User: The target is streptothricin acetyltransferase from Escherichia coli: MKISVIPEQVAETLDAENHFIVREVFDVHLSDQGFELSTRSVSPYRKDYISDDDSDEDSACYGAFIDQELVGKIELNSTWNDLASIEHIVVSHTHRGKGVAHSLIEFAKKWALSRQLLGIRLETQTNNVPACNLYAKCGFTLGGIDLFTYKTRPQVSNETAMYWYWFSGAQDDA
The starting design is a 65-residue minibinder: SEERDDELVEEAVEFVEELINGSLLDLKVAYGVAMQAAKAMTGERKELLQAIADGLFAKIERLQQ

Backbone model:
């Protein structure tokens, strides 16, 4: 697998792949020990991530290639607090479950370090249990939720925003 | 839209042009981009991008012999 910069408009052609079947959702609990997650089964439904943002010229688009085929993308930016941000991550349905998203996330860590950033921040939702489980496996920690981020958007008003963080272990050694 | 389709074709062609004289790996990436852009198009735009991809494929095969 090769990861390389690609044109943003080519990366956008993968957005039609940005959907999955929701079969469970997180319920988020706050205790003295921090955030605790439990899962709850739901009647299956399709979640589509419809991109309406093609205007951010500061983001960098990277594609994952297997046998000369573009099979996934990651869109990265830097934020005001010296963190990289994962804006989009999409894997072609034909290549899901093969470690493509994991490789793209590990690439994002290297990308952040090469830019002297202190970590990575991303936003996901309580109905995207597979993505959350992947981020946890990649060493991300749930750092926050927002109950009201999506409240005014009827198609997603039942979702709670979740903010996942990965911090470089080496940023204070310099 | 026709403007969005033209922008995709232009960006893909410019990307290939930047890589056409590059390494074998650069050519493989350019091929993948051209093929992905072609999948998103129809008609003459698709035919153009497919022809670019076919030319890249032939060049890749020559370098691998």
Where do they meet?

Expert: The binder's first two helices cover the target's N-terminal stretch, from Lys2 to Thr13, and its Phe65, Gln68, Glu69 and Leu70. The site mixes hydrophobic side chains with polar ones. Every structure and binding effect here is computed by a predictive model rather than measured.

User: Would histidine in place of the binder's Glu11, with leucine in place of Val33, hurt its grip?

Expert: Yes, predicted binding weakens greatly. Originally Glu11 lies against target Gln9, and Val33 nestles among target Ile6, Pro7, Val10 and Phe65. The mutant cannot be placed reliably on the target, and neither swap can be blamed alone.

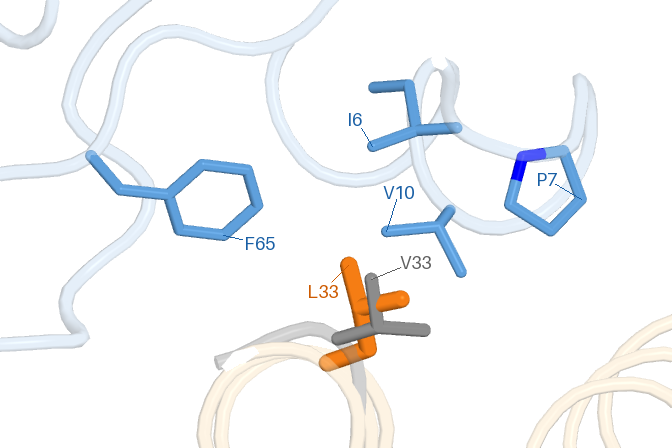
Leucine in place of Val33 near target Ile6, Pro7, Val10 and Phe65, with the old side chain gray, the new orange and target residues blue. The close-ups each come from a single predicted structure, whose polar contacts are dashed; a bond that most other predictions lack is treated as absent in the text.

User: Does isoleucine in place of Val33 strengthen the hold?

Expert: No, modelled binding gets weaker. Isoleucine keeps target Ile6, Pro7 and Phe65 but loses Val10. Binder Leu8 also leaves target Val10 and Thr13, although binder Arg4 gains a salt bridge to target Asp53. The extra bulk may nudge the helices out of position.

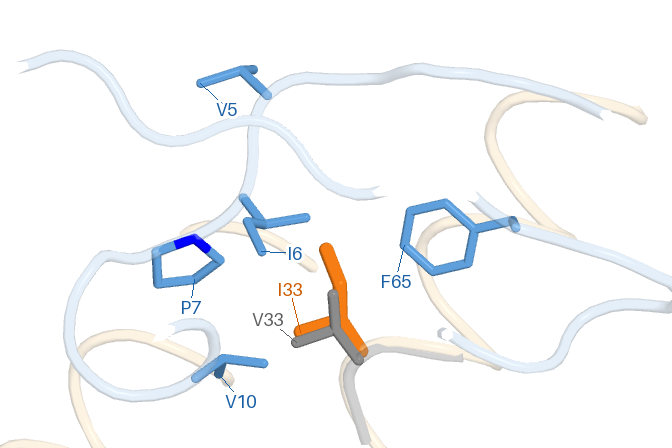
Isoleucine in place of Val33, beside target Ile6, Pro7, Val10 and Phe65.

User: Does methionine in place of Phe15 retain, exceed or fall short of the starting design's binding?

Expert: It is predicted to fall far short. Phe15, on the first helix, covers target Val5, Ile6 and Pro7, whereas the mutant has no trustworthy bound arrangement. A flexible chain probably substitutes poorly for that broad, rigid ring.

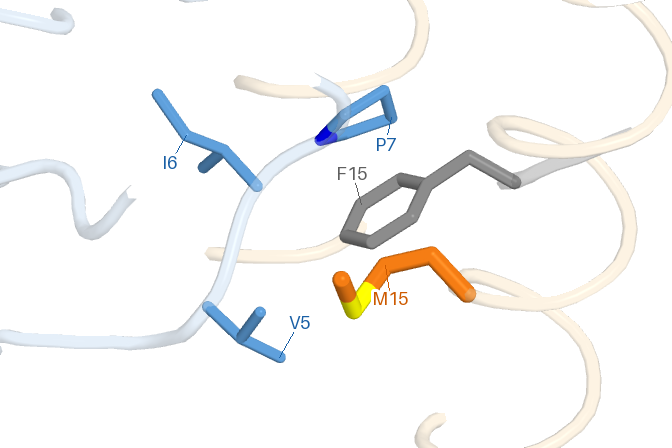
Methionine in place of Phe15, with target Val5, Ile6 and Pro7.

User: How does binding shift, if at all, with alanine in place of Glu7 and leucine in place of Gln36?

Expert: It shifts sharply downward in the prediction. Glu7 originally hydrogen-bonds to target Gln9, while Gln36 hydrogen-bonds to target Thr13 and touches Val10 and Leu70. Neither new side chain can form such bonds, but the mutant's placement is uncertain and the two effects are entangled.

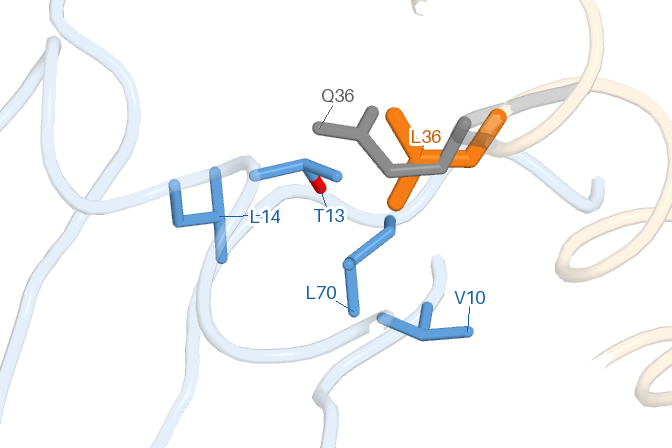
Leucine in place of Gln36, among target Val10, Thr13, Leu14 and Leu70.

User: Would you expect leucine in place of Glu11 to loosen the hold?

Expert: Yes, the predicted hold loosens. Both side chains rest against target Gln9, and binder Glu7 now does too, so the contacts do not explain the decline.

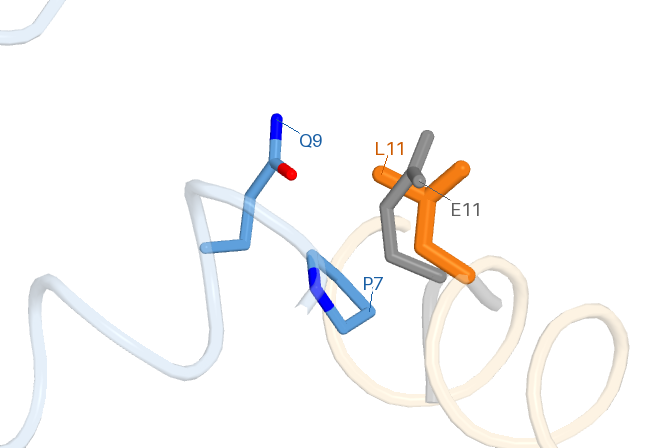
Leucine in place of Glu11, near target Pro7 and Gln9.

User: Would arginine in place of Lys28 hurt the grip?

Expert: No, binding is expected to hold steady. Arginine keeps lysine's contact with target Gln68 and adds a hydrogen bond, while binder Arg4 pairs with target Asp53. These additions bring no clear advantage, so lysine stays.

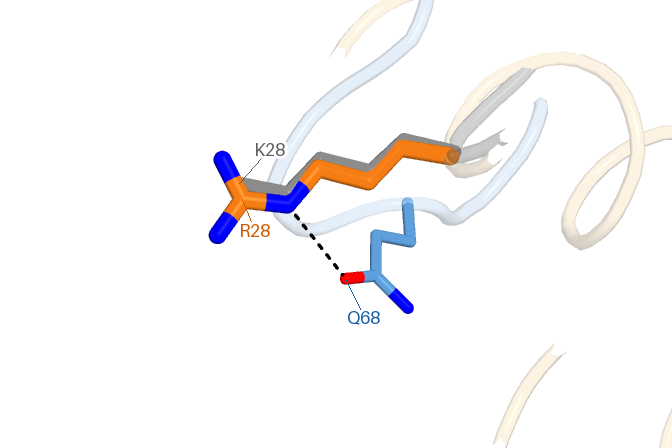
Arginine in place of Lys28, beside target Gln68.

User: Does asparagine in place of Lys39 strengthen the hold?

Expert: No, computed binding gets much weaker. Lys39 forms a salt bridge with target Glu69, which a shorter, neutral asparagine cannot reproduce. That loss is a plausible cause, though the mutant has no dependable pose to inspect.

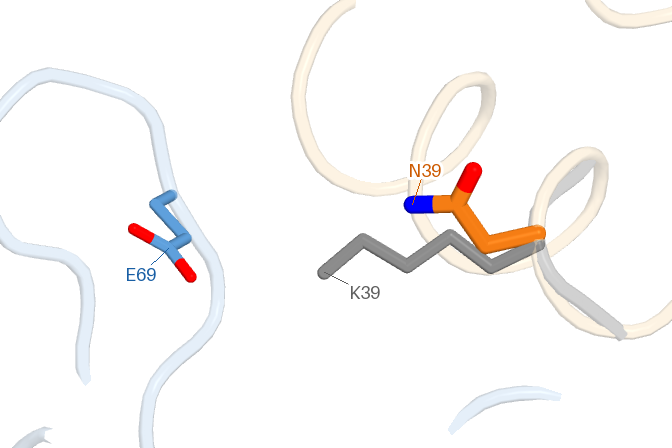
Asparagine in place of Lys39, overlaid on the earlier design's pose near target Glu69.

User: Does isoleucine in place of Leu8 retain, exceed or fall short of the starting design's binding?

Expert: It exceeds it in the prediction, becoming the best design so far. Ile8 keeps target Gln9 and Thr13 while giving up Val10. Binder Glu11 now reaches target Pro7, binder Gln36 reaches target Leu14, and binder Glu7 trades its hydrogen bond to target Gln9 for packing. Branching nearer the backbone may let the helices settle more snugly.

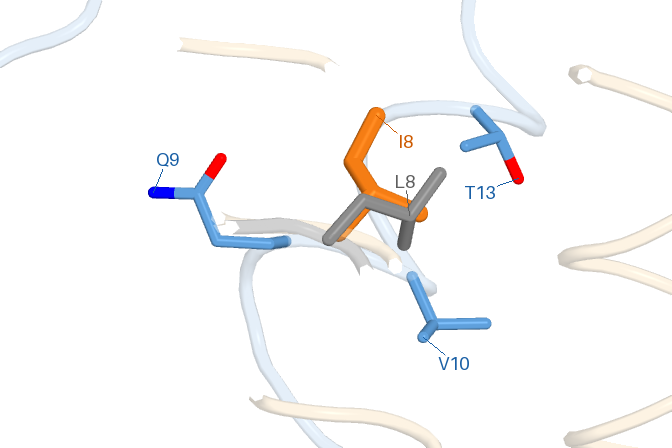
Isoleucine in place of Leu8, with target Gln9, Val10 and Thr13.

User: How does binding shift from there, if at all, with phenylalanine in place of Leu25 and lysine in place of Ala37?

Expert: Modelled binding drops steeply. Beforehand, Leu25 contacts target Lys2 and Ala37 grazes target Val10; afterward, no convincing complex emerges. Either larger side chain could crowd the interface, but their effects cannot be separated.

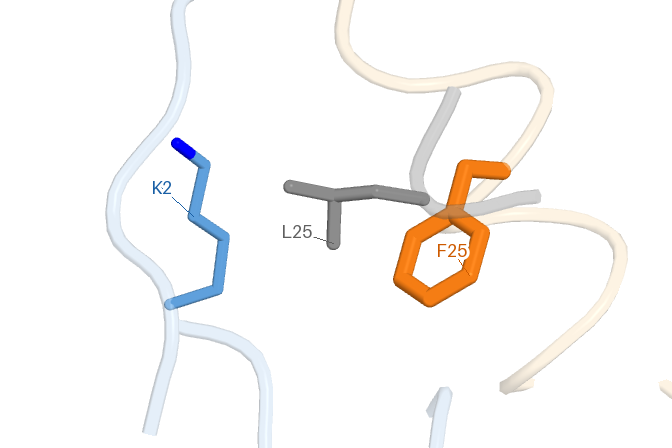
Phenylalanine in place of Leu25, overlaid on the earlier design's pose near target Lys2.

User: Would you expect leucine in place of Gln36, by itself, to loosen the hold?

Expert: Yes, the predicted hold loosens greatly. Leucine still touches target Val10, Leu14 and Leu70 but cannot hydrogen-bond to Thr13. Binder Ile8 also loses target Thr13, binder Phe15 loses target Val5, and binder Lys39 loses its bridge to target Glu69. Glutamine's polar tip seems to keep the wider interface aligned.

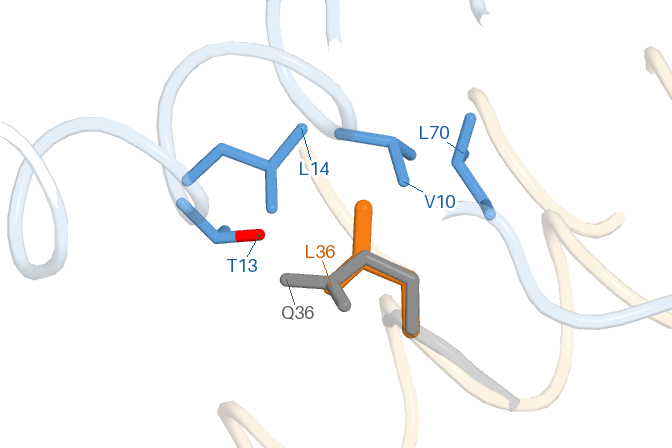
Leucine in place of Gln36, beside target Val10, Thr13, Leu14 and Leu70.

User: Would glutamine in place of Phe57 hurt the grip?

Expert: No, it is predicted to improve it, and the swap joins Ile8 in the best design so far. Phe57, on the third helix, only brushes target Gln68, whereas glutamine hydrogen-bonds to it. An amide probably suits this polar loop residue better than a hydrophobic ring does.

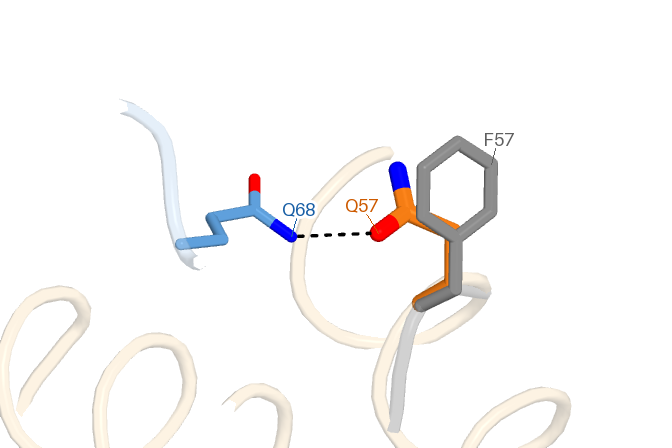
Glutamine in place of Phe57, near target Gln68.

User: Does tyrosine in place of Lys28 strengthen the hold?

Expert: No, computed binding gets weaker. Tyrosine still meets target Gln68, but binder Glu11 loses its contact with target Pro7 and its hydrogen bond to the backbone of target Gln9. Since arginine is tolerated, this position may prefer a flexible, positive side chain.

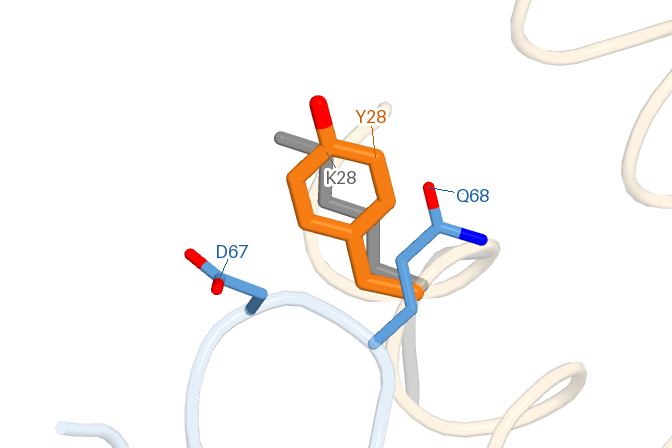
Tyrosine in place of Lys28, with target Asp67 and Gln68.

User: With alanine in place of Glu11 and aspartate in place of Leu25, does the mutant match, exceed or fall short of the best design so far?

Expert: It exceeds it in predicted binding, and both swaps are kept. Ala11 still touches target Gln9 but gives up Pro7 and glutamate's hydrogen bonds to the target backbone at Glu8 and Gln9. Asp25 only skims target Lys2, where leucine sat closely. Binder Glu7 leaves target Gln9, and binder Gly32 loses a backbone hydrogen bond to target Gln68. These losses do not explain the gain. Aspartate might attract Lys2 electrostatically, but neither swap can take sole credit.

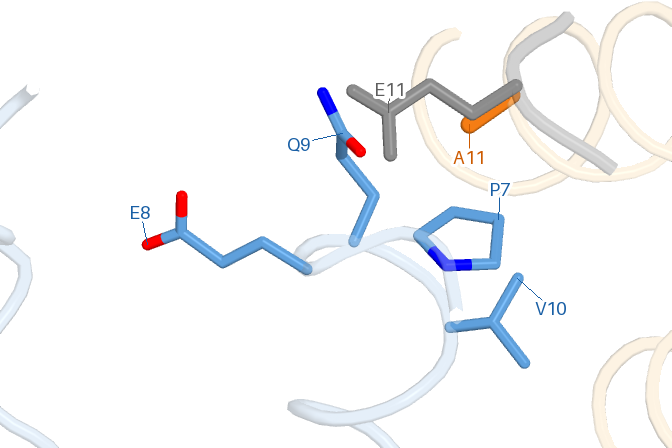
Alanine in place of Glu11, near target Pro7, Glu8, Gln9 and Val10.

User: How does binding shift, if at all, with threonine in place of Ile60?

Expert: Predicted binding hardly moves, so isoleucine stays. Ile60 just reaches target Gln68, and threonine makes no consistent contact, suggesting a peripheral position.

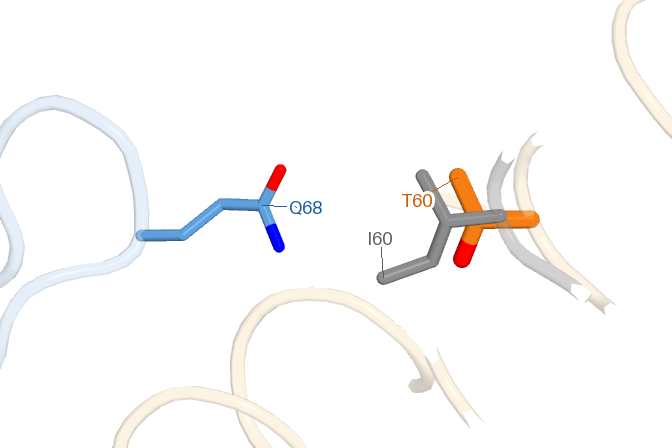
Threonine in place of Ile60, with target Gln68.

User: Would you expect methionine in place of Val29, with leucine in place of Ile60, to loosen the hold?

Expert: No, the modelled hold is about unchanged, and neither swap is kept. Met29 retains target Ser4 and Phe65 and adds Lys2, while Leu60 remains marginal to target Gln68. Binder Ala11 gains target Pro7, and binder Lys28 forms a salt bridge with target Asp67. However, binder Phe15 loses target Val5, and binder Val33 loses target Ile6 and Pro7. The gains and losses may cancel.

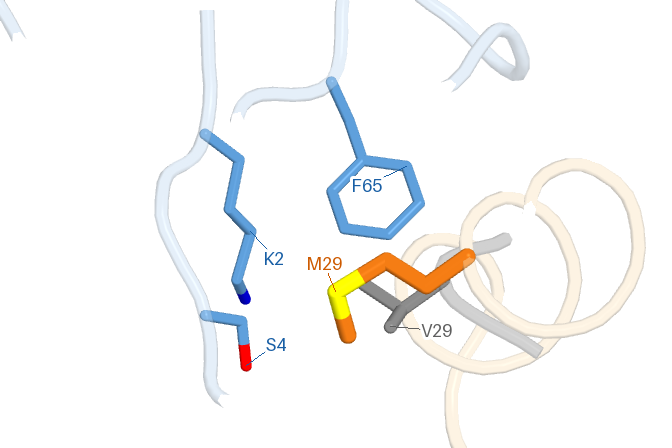
Methionine in place of Val29, beside target Lys2, Ser4 and Phe65.

User: Would tyrosine in place of Val33 hurt the grip?

Expert: Yes, it is predicted to weaken binding severely. Tyrosine keeps target Ile6, Pro7 and Val10 but loses Phe65. Binder Ile8 separates from target Gln9 and Thr13, although binder Gly32 regains its backbone bond to target Gln68. As with isoleucine, the hollow appears too small for the replacement.

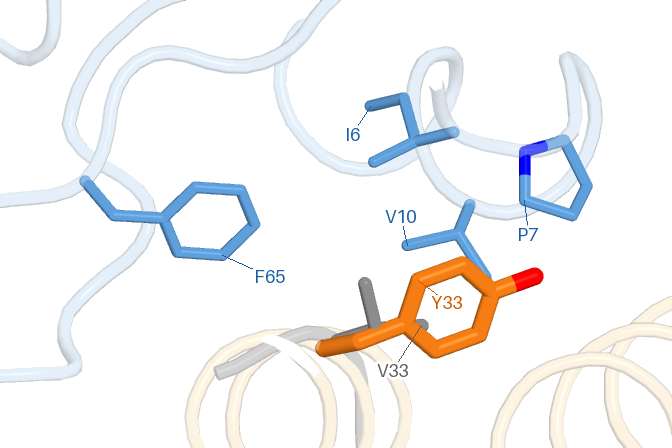
Tyrosine in place of Val33, among target Ile6, Pro7, Val10 and Phe65.

User: Which design comes out best overall?

Expert: The one carrying Ile8, Ala11, Asp25 and Gln57. Its predicted binding is far better than the starting design's, and its interface is modelled with confidence. Its sequence is: SEERDDEIVEAAVEFVEELINGSLDDLKVAYGVAMQAAKAMTGERKELLQAIADGLQAKIERLQQ

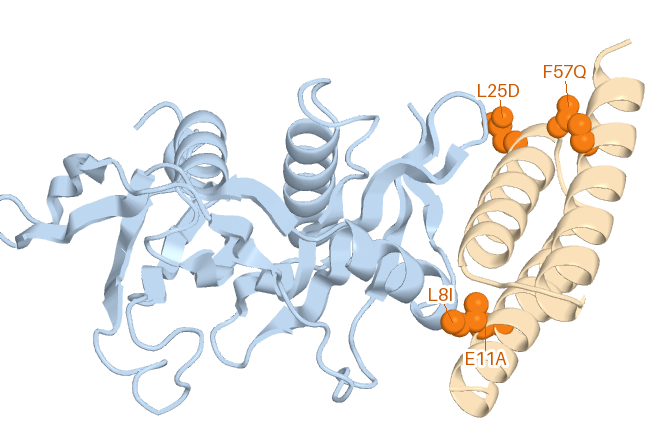
The final complex, with the target pale blue, the binder pale orange and side chains that differ from the start as orange spheres.

User: What does this target want from a binder?

Expert: The predictions favor a closely fitted hydrophobic center: the binder's aromatic Phe15 over target Val5, Ile6 and Pro7, its compact Val33 among target Ile6, Pro7, Val10 and Phe65, and its Ile8 against target Gln9 and Thr13.

Around that center they favor polar partners, with binder Gln36 hydrogen-bonding to target Thr13 and binder Gln57 to target Gln68. On the binder, lysine or arginine suits position 28, Ala11 and Asp25 are favored as a pair, and position 60 is tolerant. Lys39 is preferred over asparagine, although its salt bridge is not among the final contacts.

The predictions argue against enlarging binder Val33, trading the Phe15 ring for methionine, or putting leucine at 11 or 36 or tyrosine at 28. They appear to reward fit and well-placed polar groups more than additional contacts.